The target is a glycosyltransferase from Bradyrhizobium.

Target sequence: MQIASGRTIMLSSESALRDFKAYYPGARNQVCVVRFATQPPAAFLNTEPAGVIAAYNLPANYFYLPNQFYRHKNHQLVVDALTILKGRAIDVVICASGSKEDRREPGYYDLVNSEIQKRGLEAQFRHLGVIPLPHVYALLRASTALINPSRFEGWSTTVEEAKSFGVPMILSDIDVHREQTAGSARYFGVDDPVALADHLMQAAQEAHGPIIRNVVPHQDDNVSAFAASFAATMRQAAGQDIAEPIET

Starting minibinder sequence: RRRRRVTVTVIFGFPFDDDDDDDDDRDDFQFFFKREEGSFMDSLETALEKTKDPDVKDLFRTFLKGAKRSEKHHHHHPNGELEVDVDIDVD

Modelled complex:
């Protein structure tokens, strides 16, 4: 990463800011945190969730994990949590989607999938591969909760999507997830499958059929706050270059 | 009327790590590449649509145009960053 002087740097989180300061302690750049918010386009919300659930042979109550199958996304922790639940005679269903391919580690999906098969968890951990974006939103909107076990994130897009619909969240206890949700999720340590298993069990006990969620009323405020923060960053960047009159 | 060229670097993941320069940028930042950058662009487009302040709206339009041009030129950002040059009226 090049840290050219006079460049304004926009970061997605306070966690990224702390990392930036640790890696580049002498940097003189103006650094601004702009937390983005998203609202899925209305055109992608016309797909009926019950039809998608049926097409993928999912039960009425399932957890959704729409992360690419990368090692740091930590799908193995979910497999370990399901193993714990199986030992308790509790079966929950995790629906996962996204690319199974990781060029940095081409055999990683197959390794984790082999563990799923060896543990007899094929019915509990169901990976759909890459699916259409309207199906992703449909499955998220009807899920019991979003699962994101990632070891690190810049700003979790899946969390922002779940927030836009008011979907309950069970998230790894990393600084970014705490920042995104302001404490309003259930958290587990990135190496704590027991806590994850406990959260899955509790949420499953509370679940009662699919609840189809829609964009929450206050999401326009979240998008507006992002817009204001972004505009302030741009104006500040333009203003800071006027410290010397040679530009007038 | 005064205009300023500003360069904004958006970092979609963590800053590059540690040990030797950034020779292993193929590791962490490529993970986020397609989804994170796309979601950010979608957020800008949504913000442009919903923002009523014409000055904020013009900033978004200008930045989004520059970001689309930069994204096309730097198709894959191995360090998880997007660099955008934007001309801004400072009046």
């Amino acid at each position: 990463m090049q840290i050219a002087s006079g460049r304004t740097i926009m970061l997605s989180s306070e966690s990224a800011l702390r990392d930036f300061k640790a890696y580049y302690p002498g940097a003189r750049n103006q650094v601004c945190v702009v937390r983005f918010a998203t609202q899925p386009p209305a055109a992608f919300l016309n797909t009926e969730p019950a039809g998608v659930i049926a097409a993928y042979n999912l039960p009425a109550n399932y957890f959704y994990l729409p992360n690419q199958f990368y090692r740091h996304k930590n799908h193995q922790l979910v497999v370990d949590a399901l193993t714990i639940l199986k030992g308790r005679a509790i079966d929950v269903v995790i629906c996962a989607s996204g690319s199974k391919e990781d060029r940095r580690e081409p055999g990683y999906y197959d390794l984790v999938n082999s563990e799923i098969q060896k543990r007899g968890l094929e019915a509990q951990f169901r990976h759909l591969g890459v699916i259409p974006l309207p199906h992703v939103y449909a499955l998220l909107r009807a899920s019991t909760a979003l699962i994101n076990p990632s070891r690190f994130e810049g700003w979790s897009t899946t969390v922002e999507e779940a927030k836009s619909f008011g979907v309950p969240m069970i998230l790894s206890d990393i600084d970014v997830h705490r920042e995104q949700t302001a404490g309003s999720a259930r958290y587990f340590g990135v190496d704590d499958p027991v806590a994850l298993a406990d959260h899955l069990m509790q949420a499953a006990q509370e679940a009662h059929g699919p609840i189809i969620r829609n964009v929450v009323p206050h999401q326009d405020d979240n998008v507006s706050a992002f817009a204001a923060s972004f505009a302030a960053t741009m104006r500040q960047a333009a203003g800071q270059d006027i410290a010397e009159p040679i530009e007038t | 009327r005064r205009r300023r060229r500003v360069t904004v670097t958006v970092i979609f993941g963590f800053p590059f790590d540690d040990d030797d320069d950034d020779d292993d940028d193929r590791d962490d930042f490529q993970f986020f590449f397609k989804r994170e950058e796309g979601s950010f662009m979608d957020s800008l487009e949504t913000a442009l649509e919903k923002t009523k302040d014409p000055d904020v709206k013009d900033l978004f339009r200008t930045f989004l145009k520059g970001a689309k041009r930069s994204e096309k030129h730097h198709h894959h950002h191995p360090n998880g960053e997007l660099e955008v040059d934007v001309d801004i009226d400072v009046d």

All structures and binding changes described here were predicted by computation, and none was measured in the laboratory.

The mutation of binder Gly80 to Arg strengthened predicted binding, and this mutant became the parent. Neither residue made steady contact with the target from this loop position. Elsewhere, binder Ile11 gained contact with target Phe20, and binder Glu36 no longer lay near the like charge of target Glu153, although a salt bridge was also lost. Any benefit was probably indirect.

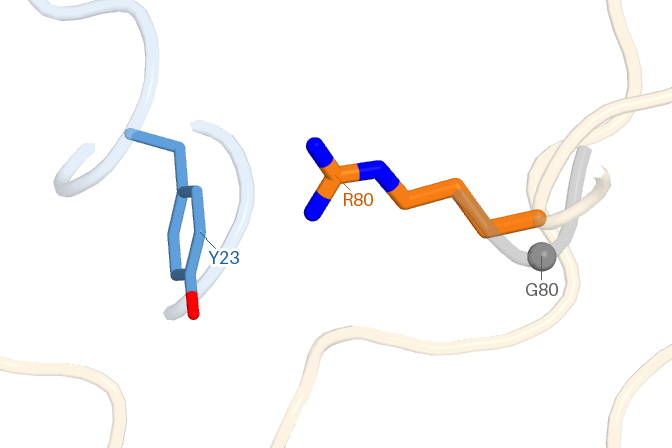
Gly80 to Arg is shown with target Tyr23, with the old side chain in gray, the new one in orange and target residues in blue. Each close-up shows one of several predicted models, with close polar atoms joined by dashes; the text follows the consensus of the predictions, so the two can differ.

When Val8 to Ala and Lys50 to Tyr were applied to the parent, predicted binding went down. In the binder's first strand, Val8 had packed against target Met10 and Met234, but alanine reached only Met234. In the first helix, Tyr50 hydrogen-bonded to target Gln39 but could not keep the lysine's salt bridge with target Asp220. The pose shifted, and a backbone hydrogen bond to Met10 disappeared. Either mutation could have been responsible, and neither was kept.

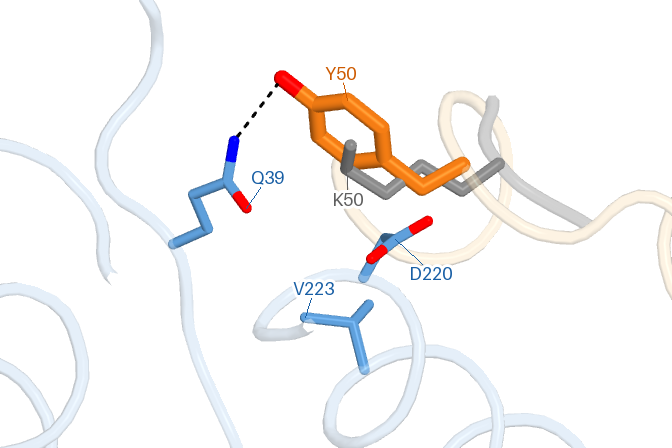
Lys50 to Tyr is shown with target Gln39, Asp220 and Val223.

The mutant bearing Asp25 to Trp was predicted to engage the target less tightly than the parent did. This loop aspartate had formed a salt bridge with target Arg104, which tryptophan only grazed. A large neutral ring was apparently a poor substitute for the charge pair, and the aspartate stayed.

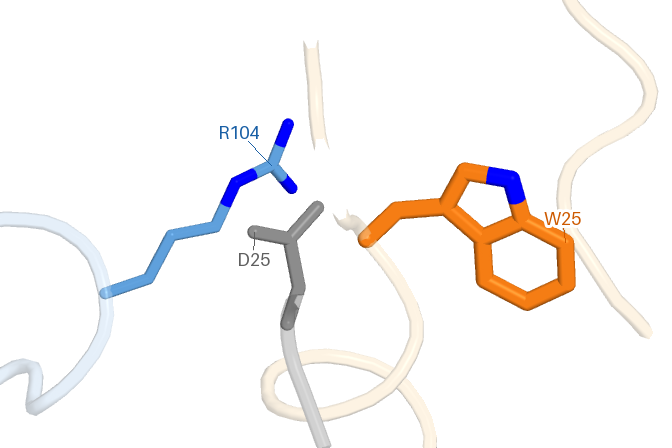
Asp25 to Trp is shown with target Arg104, with the old binder laid onto the new pose.

Together, Arg4 to Gln and Phe60 to Trp fell far below the parent in predicted binding and were discarded. Binder Arg4 had touched target Ala238 and hydrogen-bonded to the backbone of Asp241. Phe60, in the binder's second helix, had rested against target Ala227 and Phe230. The mutant could not be placed reliably on the target, so no new contacts could explain the loss.

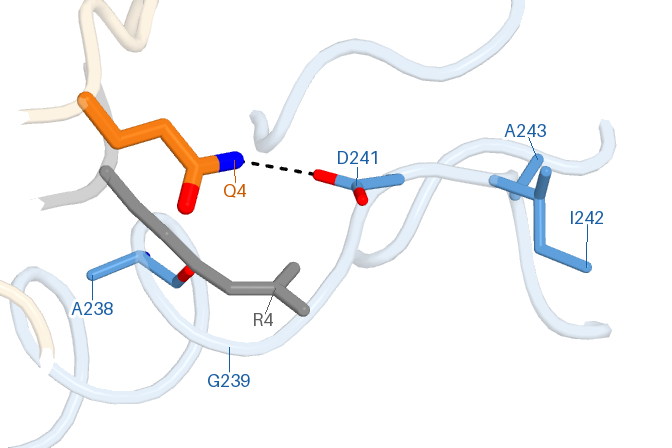
Arg4 to Gln is shown with target Ala238, Gly239, Asp241, Ile242 and Ala243.

The Val6 to Trp and Phe29 to Glu mutant was expected to bind less tightly than the parent and was set aside. In the first strand, Trp6 kept the valine's contact with target Ala237 and exchanged Asp241 for Ala238. Binder position 29 had no steady contact in either form. Elsewhere, binder Ile11 left target Phe20, and binder Glu36 again approached target Glu153. These scattered changes did not single out a cause.

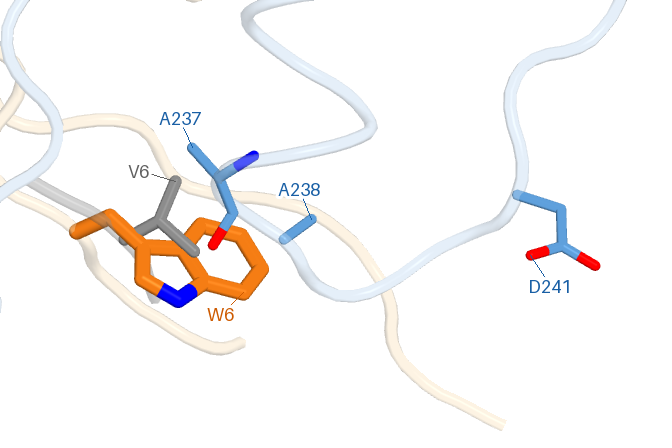
Val6 to Trp is shown with target Ala237, Ala238 and Asp241.

The consequence of Phe32 to Gln with His77 to Ser was weaker predicted binding, and the parent was retained. From the first helix, Phe32 had lightly touched target Lys73, Phe152 and Gly154, and glutamine merely brushed His72 and Lys73. Binder loop position 77 made no lasting contact before or after. Glutamine thus added no firm interaction, while binder Ser39 lost its hydrogen bond to target Thr157.

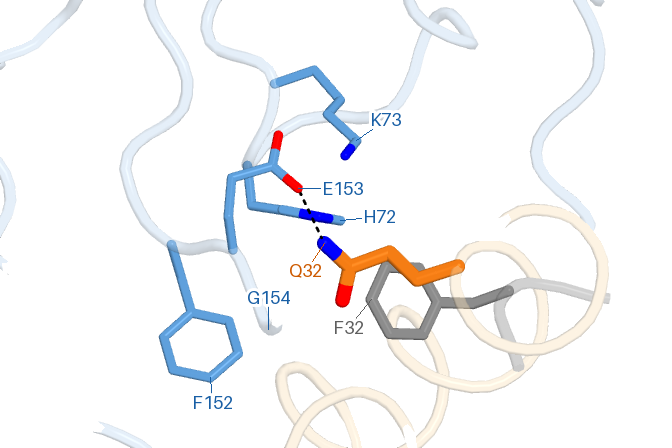
Phe32 to Gln is shown with target His72, Lys73, Phe152, Glu153 and Gly154.

When Phe32 to Glu and Leu59 to Tyr were introduced, predicted binding went up, and both passed into the new parent. Glu32 hydrogen-bonded to target His72, formed a salt bridge with Lys73 and packed against Phe152, despite the like charge of nearby Glu153. In the second helix, Tyr59 covered the same target residues as leucine had: Ala231, Met234 and Arg235. The comparison with the similarly sized glutamine suggested that negative charge suited position 32, but the tyrosine's share could not be separated.

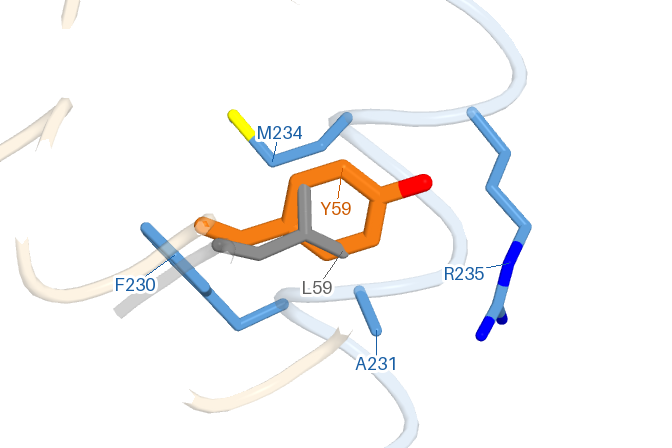
Leu59 to Tyr is shown with target Phe230, Ala231, Met234 and Arg235.

The binder bearing Phe16 to Thr engaged the target about as tightly as the parent in the prediction. This loop phenylalanine had only skimmed target Asp19, and threonine made no steady contact, so there was apparently little to lose. The mutation was not adopted.

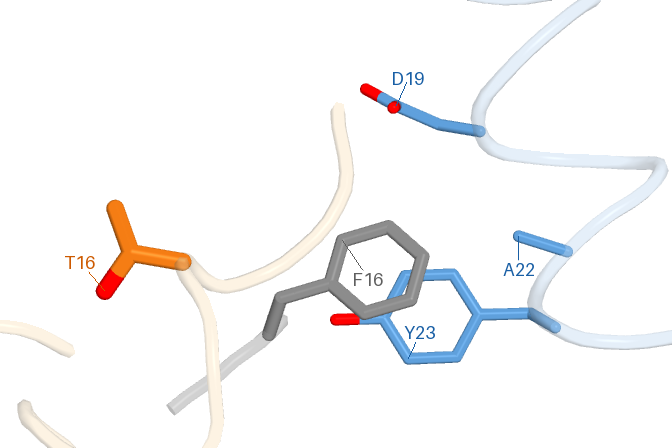
Phe16 to Thr is shown with target Asp19, Ala22 and Tyr23.

Set against the parent, Glu36 to Gln underperformed in predicted binding. From the first helix, glutamine still contacted target Gly154 and Trp155 and hydrogen-bonded to the Trp155 backbone. However, it lost the glutamate's hydrogen bond to target Ser12 and its packing against target Phe36. A carboxylate accepts hydrogen bonds more strongly than an amide, which may explain why so conservative a change was costly. Glu36 was kept.

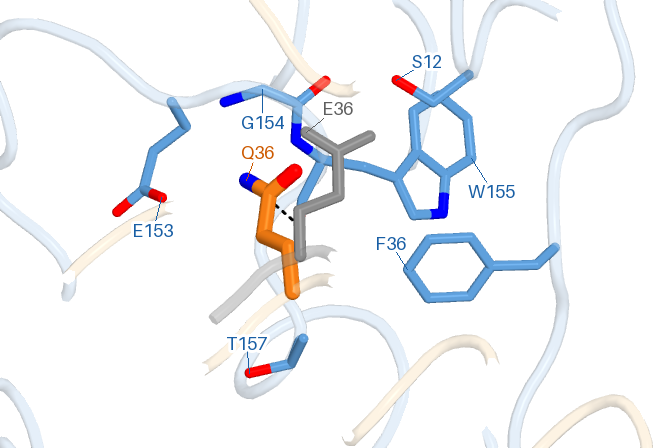
Glu36 to Gln is shown with target Ser12, Phe36, Glu153, Gly154, Trp155 and Thr157.

The Glu36 to Met and Phe40 to Val mutant was predicted to bind far less tightly than the parent and was dropped. No trustworthy pose emerged. Methionine could not be expected to reproduce the glutamate's hydrogen bonds, and valine was probably too small to span target Met10, Phe36 and Phe226 as binder Phe40 had. Both losses may have contributed.

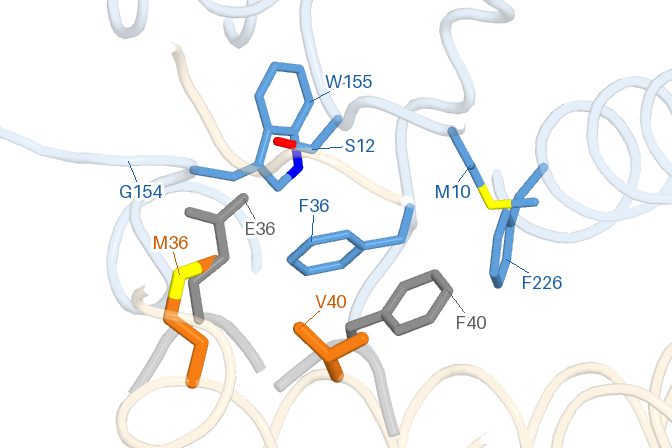
Glu36 to Met and Phe40 to Val are shown on the earlier design's pose, with target Met10, Ser12, Phe36, Gly154, Trp155 and Phe226.

Combining Arg3 to Thr with Phe60 to Trp greatly weakened predicted binding, leaving the parent in place. Binder Arg3 gave up only a glancing contact with target Ile246. Phe60 had nestled against target Phe226, Ala227 and Phe230, whereas tryptophan scarcely reached Phe230. Both mutants containing Trp60 had suffered large losses, suggesting that the bigger ring did not fit this hydrophobic site, although it was never tested alone.

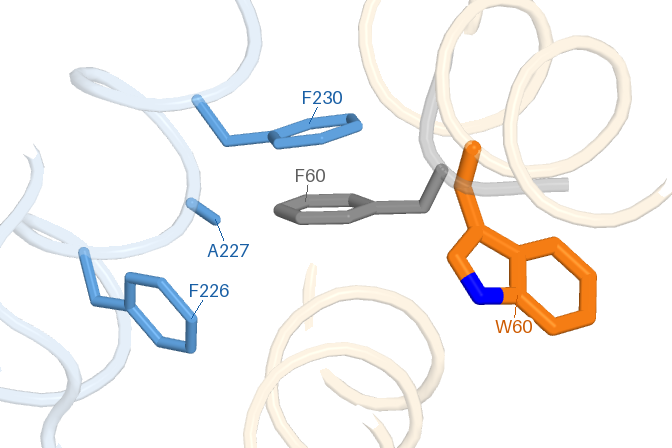
Phe60 to Trp is shown with target Phe226, Ala227 and Phe230.

With Asp27 to Asn and Lys50 to Asn applied, computed binding went down, and neither was carried forward. Binder loop residue 27 lost its packing and backbone hydrogen bond with target Arg104. The short, neutral Asn50 lost the salt bridge to target Asp220 and only brushed Gln39 and Val223. As with Tyr50, the result was consistent with a preference for positive charge here, but a second mutation again clouded the comparison.

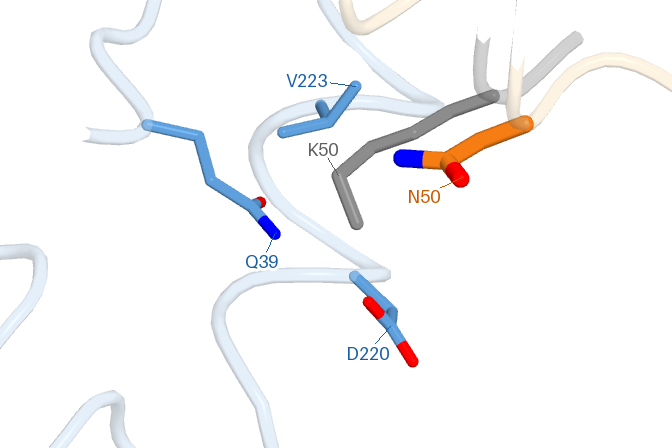
Lys50 to Asn is shown with target Gln39, Asp220 and Val223.

The binder bearing Phe14 to Met was modelled to engage the target about as tightly as the parent, which stayed unchanged. From its loop, methionine preserved contacts with target Asp19, Phe20, Tyr23 and Tyr24, losing only Ala16. A flexible hydrophobic chain seemed to serve about as well as a ring.

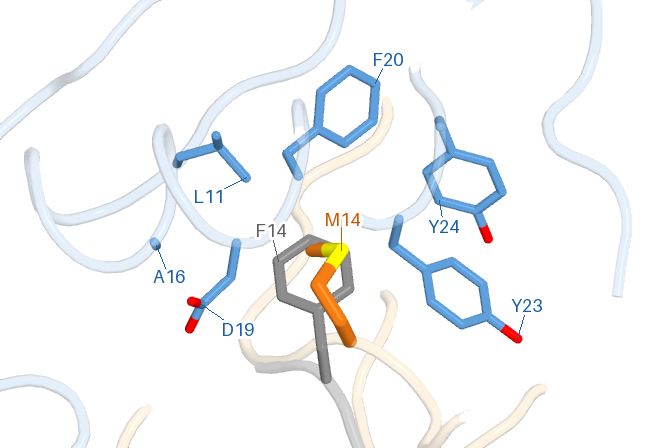
Phe14 to Met is shown with target Leu11, Ala16, Asp19, Phe20, Tyr23 and Tyr24.

The pair Val6 to Lys and Val10 to Ala stood far below the parent in predicted binding and was not retained. Binder Lys6 left target Ala237 and hydrogen-bonded to the backbone of Gln240, while binder Ala10 still touched target Met10. The pose shifted, and binder Ile11 and Phe14 both lost target Phe20. Valine favors strand structure, so removing it at both positions may have unsettled the binder's first strand.

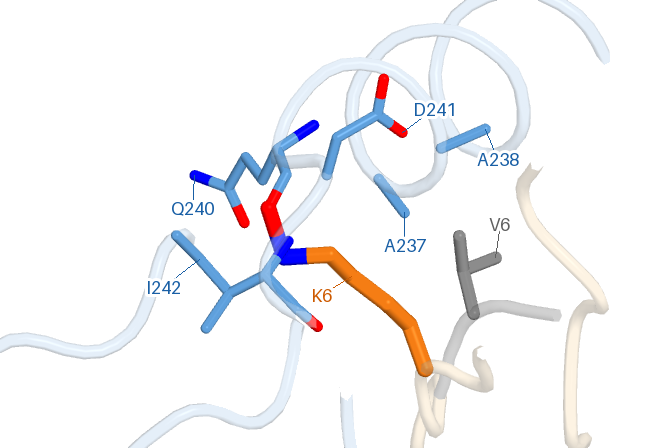
Val6 to Lys is shown with target Ala237, Ala238, Gln240, Asp241 and Ile242.

The Asp28 to Gln and Tyr59 to Thr mutant was expected to bind much less tightly than the parent and was discarded. In the first helix, Gln28 hydrogen-bonded to target His72 and Arg104 but gave up the aspartate's salt bridge with Arg104. The smaller Thr59 kept target Ala231 and Met234 but no longer reached Arg235. The new hydrogen bonds apparently could not offset the lost charge pair, the reduced packing, or both.

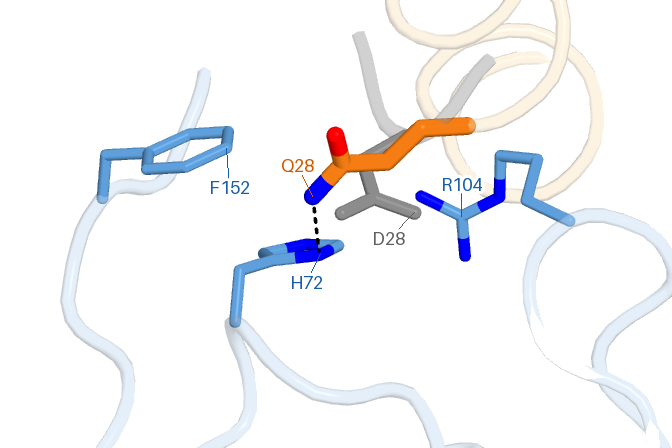
Asp28 to Gln is shown with target His72, Arg104 and Phe152.

The consequence of Arg26 to Asp with Thr46 to Leu was stronger predicted binding, and both were kept. Binder loop position 26 had no steady contact in either form. In the first helix, Thr46 had only grazed target Gln39, whereas leucine packed against Thr38, Gln39 and Val223. This fuller packing was the most direct explanation, although Asp26 could have helped indirectly by making a loop near target Arg103 and Arg104 more negative.

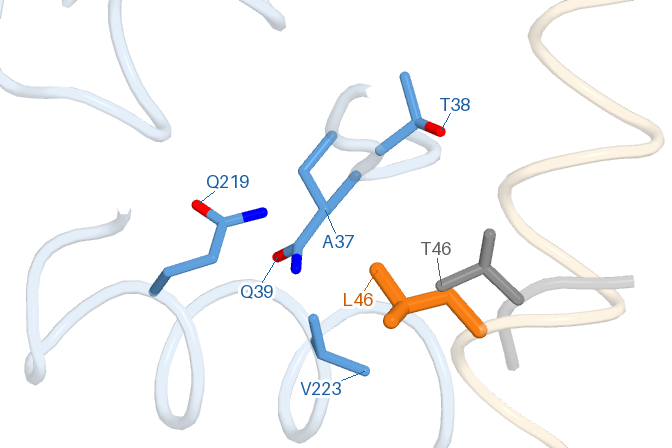
Thr46 to Leu is shown with target Ala37, Thr38, Gln39, Gln219 and Val223.

This mutant was the best design overall, carrying Arg26 to Asp, Phe32 to Glu, Thr46 to Leu, Leu59 to Tyr and Gly80 to Arg. Its interface was modelled with confidence, and its predicted binding far exceeded that of the starting design.

Final sequence: RRRRRVTVTVIFGFPFDDDDDDDDDDDDFQFEFKREEGSFMDSLELALEKTKDPDVKDYFRTFLKGAKRSEKHHHHHPNRELEVDVDIDVD

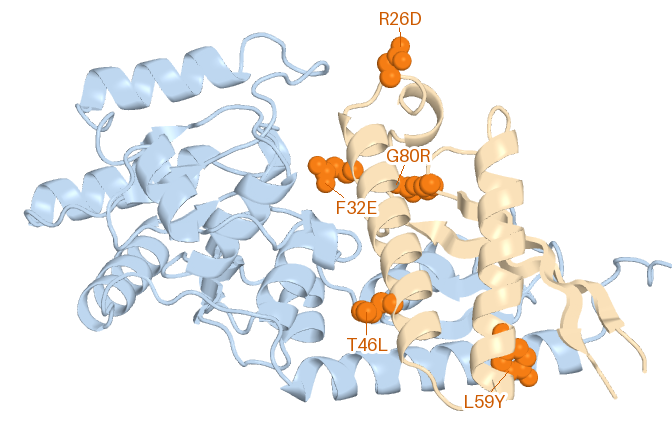
The whole final complex is shown with the target in pale blue, the binder in pale orange and the side chains that differ from the start as orange spheres.

The predictions favored a binder whose first strand paired with the backbone of target Thr8 and Met10, with valine at binder positions 6, 8 and 10. They also favored hydrophobic coverage of the target helix bearing Val223, Phe226, Phe230 and Met234, supplied by binder Phe40, Leu46, Tyr59 and Phe60. Binder position 14 accepted either phenylalanine or methionine against target Phe20.

Among polar residues, single mutations supported binder Glu36, facing target Ser12, and binder Asp25, near target Arg104. Paired mutations pointed less directly to acidic side chains at binder positions 28 and 32, near target Arg104 and Lys73, and to lysine at 50, opposite target Asp220. The changes to avoid, on these predictions, were neutralizing those charges, replacing the strand valines, shrinking Phe40 or Tyr59, and enlarging Phe60 to tryptophan.